Side-chain substitutions in a minibinder against a BspA family surface protein

A site made mostly of loops poses a mixed chemical problem: a binder has to cover leucine, methionine and phenylalanine side chains while accommodating the charges and exposed backbone between them. The target here was a BspA family leucine-rich repeat surface protein from Blautia wexlerae, and the binder was a 63-residue minibinder. All structures and outcomes were computed, so each verdict reflects a prediction rather than an experiment.

Target sequence: MYILTSEELTELICPFDTSKVTDMYGMFSMLPKLTSLDLSTFNTSKVKDMGDMFEDSYNLTRLKLGAKFVFVGSNYHLPRGTWYASDGTAYTSNGYSCTIPNNKADTYIRK

Starting binder: MKKRKFKNKIDEKIFFEVRAKIWAASGLFETVEEYKEFLKDYEIDDDVKEKAIEIFKYYLELR

A model of the two together, with the target as the first chain:
């Protein structure tokens, strides 16, 4: 299945109740202009499929996560690079998965 | 474009509500009617479709 892209979207805030969601496959895929994503209200504790969640959203450089966000699997495709927490701690993404900690409310900036 | 099949109603609902906001800001649609025509490519429950259109219209008007 192909997910239709967005040519104009640069910043997205997602104030949705995801506490019962099990499938987030491709949810933010193919957003080439997206640079900032706020998922601070996301609860992914029941998510079973996070594949391609960020695939082809290659300009994403700011990701805000909440205390209930857990990365699931190894194929969500967070853009490759170094992601810095607000305290300056460096985490890495290899373009498939990342070392950003689970269950930690923070904002991560890729440089 | 191939239709996506969801295992349950909550997953379907959240996917389309999130994407409705994204698609309203996308620059790909000028009217609600264009969006409705686009949604015909998806296998989507009527109540989920109605909510997605409501969200799309709200954010389209904010654009």
């Amino acid at each position: 299945m192909y997910i239709l892209t967005s040519e104009e979207l640069t910043e997205l805030i997602c104030p949705f109740d995801t506490s019962k969601v099990t499938d987030m496959y491709g949810m933010f895929s193919m957003l080439p202009k997206l640079t900032s994503l706020d998922l601070s209200t996301f609860n992914t504790s029941k998510v079973k499929d996070m594949g391609d969640m960020f695939e082809d959203s290659y300009n994403l450089t700011r990701l805000k996560l909440g205390a209930k966000f857990v990365f699931v699997g190894s194929n969500y495709h967070l853009p490759r690079g170094t992601w810095y927490a607000s305290d300056g701690t460096a985490y890495t993404s290899n373009g498939y998965s990342c070392t950003i900690p689970n269950n930690k409310a923070d904002t991560y900036i890729r440089k | 474009m191939k239709k996506r099949k969801f295992k349950n109603k909550i997953d379907e609902k959240i996917f389309f509500e999130v994407r409705a906001k994204i698609w309203a800001a996308s620059g790909l649609f000028e009217t609600v009617e264009e969006y409705k025509e686009f949604l015909k490519d998806y296998e989507i429950d009527d109540d989920v479709k109605e909510k997605a259109i409501e969200i799309f219209k709200y954010y389209l008007e904010l654009r």

The starting design laid its first helix across target F16, M27 and F28, with polar contacts around target D23. Each variant was built on and compared with the baseline, the best design up to that point. Substitutions always refer to the binder.

The combination of K3F and R4A in the N-terminal loop with E17A in helix 1 was predicted to impair binding severely. Binder R4 had formed a salt bridge with target D23 and a backbone hydrogen bond at target Y25, and alanine could make neither. That loss was the likeliest cause, since A17 still touched target F16 and position 3 had little contact to lose.

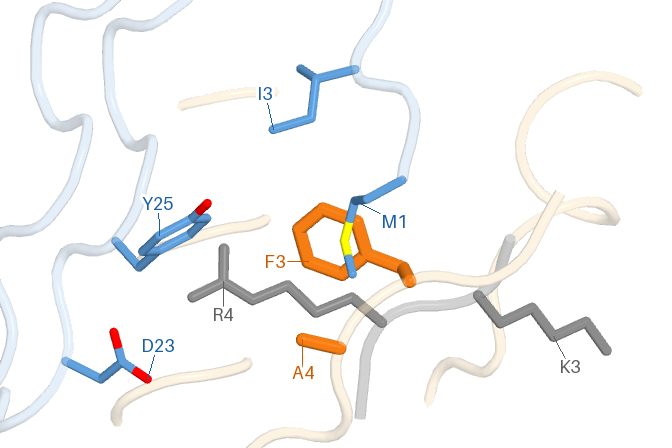
R4A and K3F near target D23 and Y25, with old side chains gray, new ones orange and target residues blue. Dashes in these pictures mark polar contacts in a single prediction; a bond that most other predictions lack is treated as absent in the text.

With V18I, A25D and S26T in helix 1 and F29L in the following loop, the modelled interaction got weaker. Binder I18 kept valine's contacts with target F16, M27 and F28, but the binder moved and T26 lost serine's contacts with target S6, E7 and E8. No single substitution could be blamed.

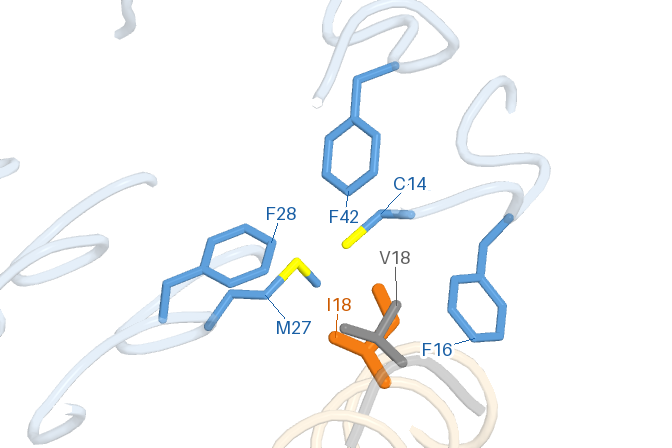
V18I beside target F16, M27 and F28.

I22V, alone in helix 1, was predicted to bind worse. Isoleucine had reached target L9, L12, F28 and L31, whereas valine lost L9 and the binder settled differently. The extra carbon probably helped fill this hydrophobic patch.

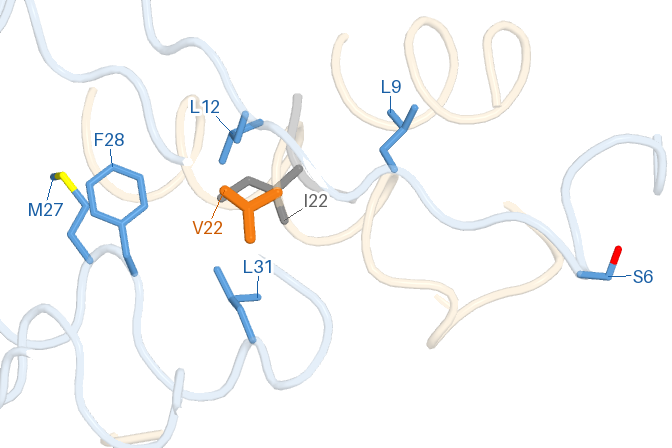
I22V among target L9, L12, F28 and L31.

A variant carrying K2R near the N-terminus and E17D and R19F in helix 1 was expected to be a far weaker binder. It could not be placed reliably on the target. Binder R19 had hydrogen bonded to the backbone of target L4, M27 and S29, which a phenyl ring cannot do, making R19F a plausible cause.

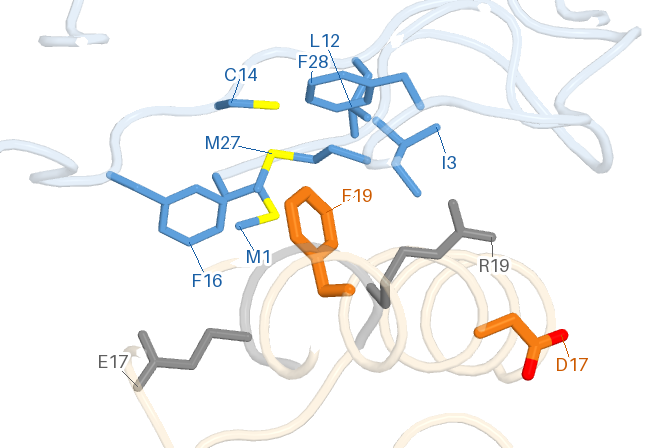
R19F and E17D with target F16, M27 and F28.

Together, K13V, V18T and W23L in helix 1 and L28D in the next loop were predicted to improve binding, and became the baseline. In a changed orientation, binder L23 met target L31, while D28 left target L4 to lie against L31, P32 and K33 and hydrogen bond to the K33 backbone. Binder T18 lost target F16, and position 13 remained out of contact. The new contacts around target L31 may have driven the gain, though no substitution was isolated.

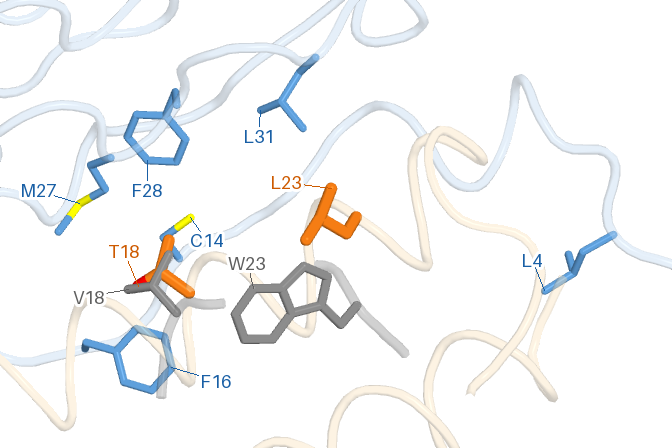
V18T and W23L with target F16, M27, F28 and L31.

K21A in helix 1 made the modelled interaction stronger and was carried forward. The lysine had rested against target F16, while alanine made no lasting contact, and binder A25 also lost target L9. The contacts did not explain the gain.

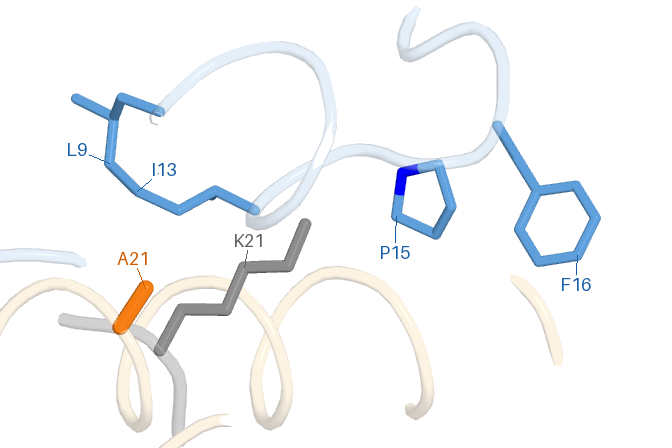
K21A near target I13, P15 and F16.

At the end of helix 1, S26D was predicted to be highly damaging. Serine had sat against target L34, whereas aspartate contacted target K33 and made a backbone hydrogen bond there. Farther away, binder F6 lost target D23 and binder I10 lost target K20. A larger, charged group may have fitted poorly beside the leucine and disturbed the wider interface.

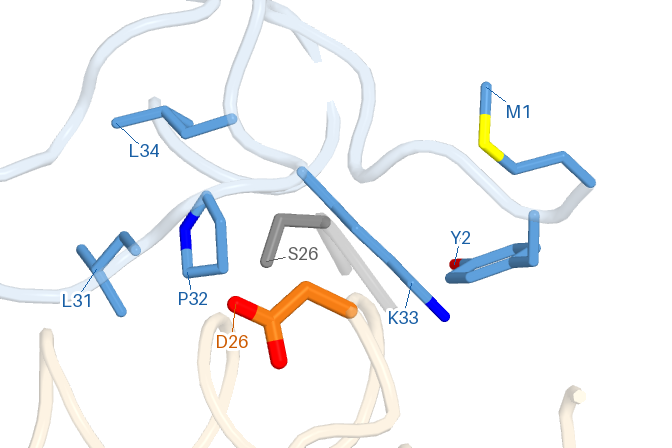
S26D beside target K33 and L34.

I10V, early in helix 1, was predicted to be tolerated, and the baseline was unchanged. Both side chains lay against target K20, suggesting that isoleucine's extra carbon added little.

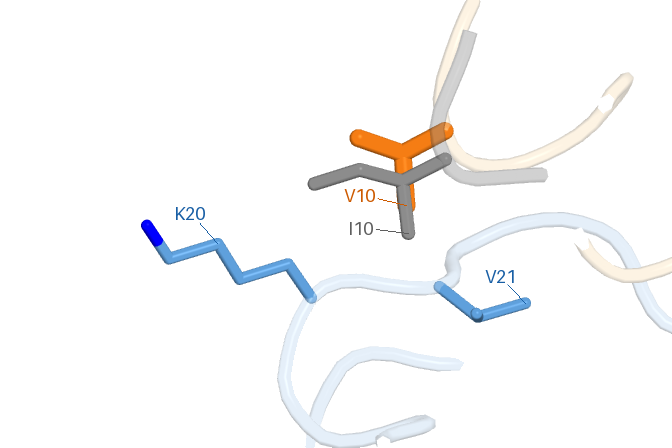
I10V beside target K20 and V21.

When I10V was joined by T18V in the same helix and F29L in the loop, the design was expected to be a stronger binder, and all three were kept. Restoring binder V18 recovered target F16 alongside M27 and F28. Since I10V alone had been neutral and position 29 made no contact, replacing a hydroxyl with a methyl in this nonpolar patch was the likeliest explanation.

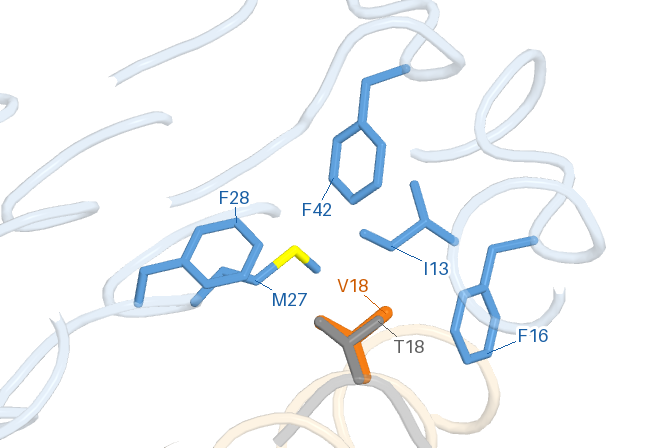
T18V among target F16, M27 and F28.

D11A and I22V in helix 1, D28E in the loop and L62E in helix 3 were together predicted to impair binding. Alanine gave up the hydrogen bonds from binder D11 to target T22 and D23. As the binder moved, V22 lost target F28 and L34, and E28 retained only target P32; position 62 stayed clear. The result agreed with I22V alone, although D11A may also have contributed.

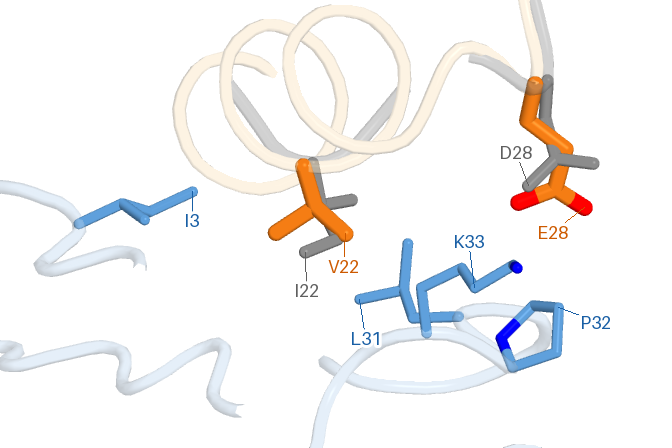
I22V and D28E with target I3, L31, P32 and K33, the old binder laid onto the new pose.

The modelled interaction became much weaker with I14A, R19E and L23K, all in helix 1. Binder A14 still touched target V21, but E19 lost arginine's hydrogen bonds to the backbone of target M27 and S29, and K23 lost target L31. Glutamate cannot donate hydrogen bonds to backbone carbonyls and lysine is a poor partner for leucine, so either could have contributed.

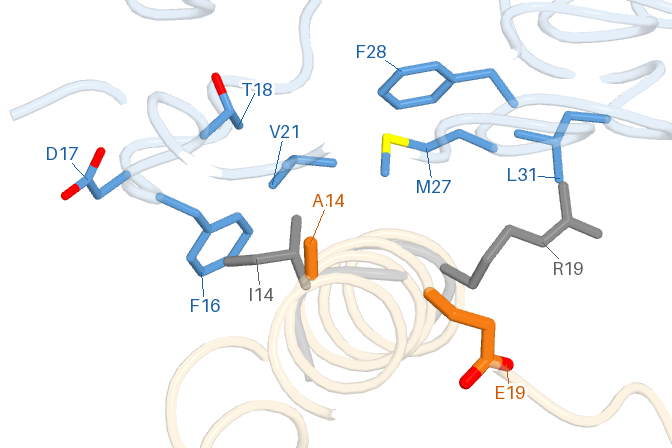
R19E and I14A with target V21, M27 and F28.

Y58I in helix 3 left predicted binding about the same and was not adopted. Neither side chain engaged the target consistently.

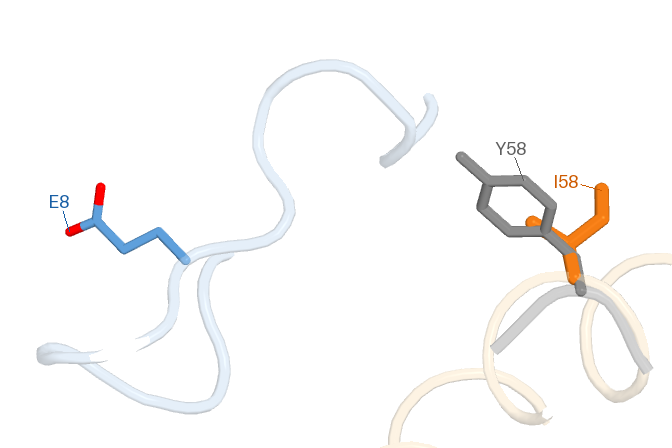
Y58I with target E8.

The set of F6L and G27A in loops, A25G in helix 1 and L62I in helix 3 was predicted to bind far worse. Binder L6 only grazed target D23, where phenylalanine had made firm contact. Yet G25 gained a backbone hydrogen bond to target L4, A27 kept one to target K33, and position 62 stayed clear. The contacts explained little, though moving a glycine from the loop into the helix may have strained the binder.

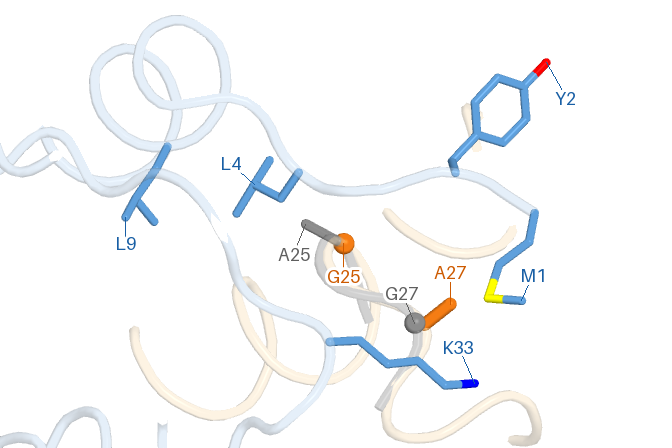
A25G and G27A with target M1, L4 and K33.

D28E in the loop, with Y59F and L62A in helix 3, was predicted to be tolerated and did not replace the baseline. Glutamate reproduced aspartate's contacts with target L31, P32 and K33, suggesting room for either acid. Binder F59 reached target L4 and L12 and A62 brushed target L9, but binder S26 lost target L34.

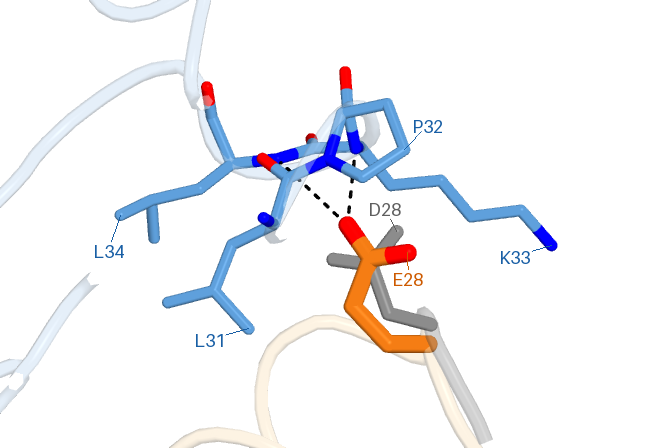
D28E beside target L31, P32 and K33.

Combining I14M and F15I in helix 1 with D28E and E30D in the loop was predicted to be very damaging. Binder M14 and I15 reached more of the target and E28 kept its contacts, but the shorter D30 lost the salt bridge to target K33. The binder also shifted, separating V18 from target F28 and I22 from target L34. The added packing apparently did not make up for these losses.

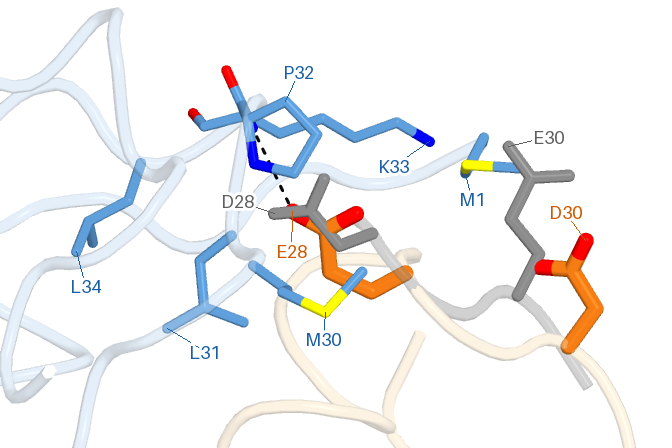
D28E and E30D near target P32 and K33.

D11Y, R19K and A25R in helix 1, plus D28E in the loop, gave what was expected to be a much weaker binder. No dependable binding arrangement emerged. Tyrosine may have been too bulky for the place where binder D11 bonded to target T22 and D23, and lysine offers fewer hydrogen-bonding directions than arginine.

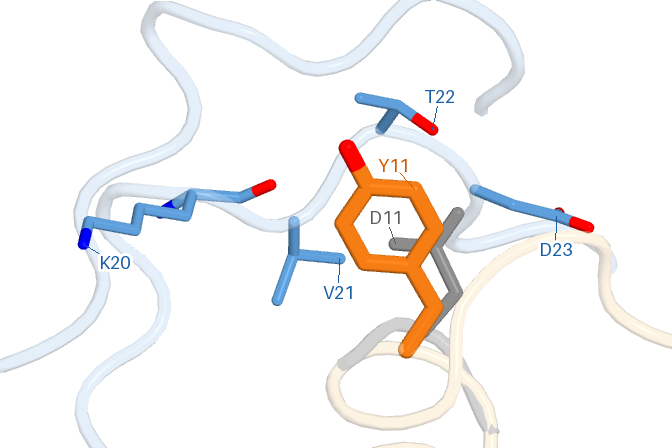
D11Y near target T22 and D23, the variant laid onto the earlier design's pose.

Pairing D11Y with S26L in helix 1 and R63W at the C-terminus was predicted to impair binding greatly. Again the binder's placement was uncertain. Binder R63 had made no lasting contact, so suspicion fell on the loss of D11's hydrogen bonds and on extra bulk against target L34.

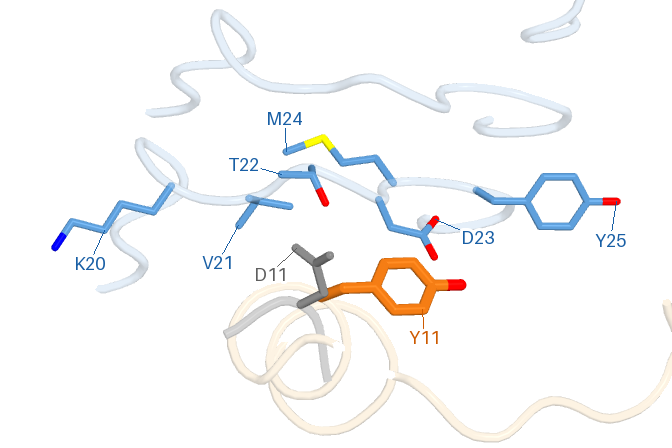
D11Y with target T22, D23 and Y25, the variant laid onto the earlier design's pose.

The best design carried I10V, K13V, K21A, W23L, L28D and F29L, with V18 restored. It was predicted to bind far better than the starting design, through a confidently modelled interface.

Final binder: MKKRKFKNKVDEVIFFEVRAAILAASGDLETVEEYKEFLKDYEIDDDVKEKAIEIFKYYLELR

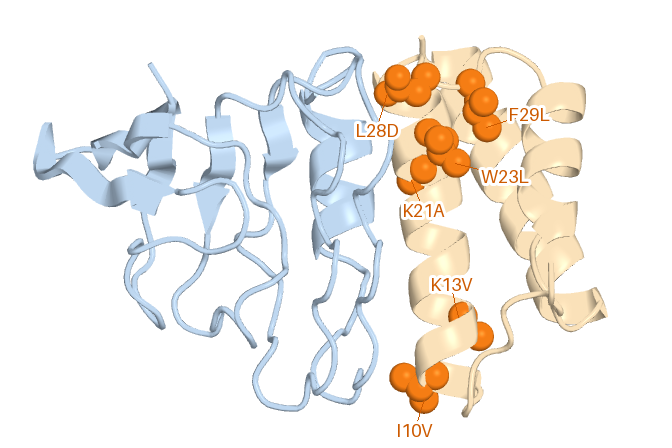
The final complex, with the target pale blue, the binder pale orange and side chains that differ from the start as orange spheres.

The predictions favored a nonpolar face on helix 1, with binder V18 against target F16, M27 and F28, binder I22 against target F28, L31 and L34, and binder L23 against target L31. Polar contacts accompanied it: binder R4 with target D23 and Y25, binder D11 with target T22 and D23, and binder R19 with the backbone of target M27 and S29. Near target K33, the predictions favored glutamate at binder position 30 and accepted either acid at 28. Most of these preferences were inferred from combined substitutions.

Single substitutions gave firmer guidance for the binder, favoring alanine over lysine at 21, isoleucine over valine at 22 and serine over aspartate at 26, while allowing valine or isoleucine at 10. The changes to avoid, on these predictions, were shortening I22, enlarging S26 and replacing R4, D11 or R19, since every variant that did so was expected to bind worse.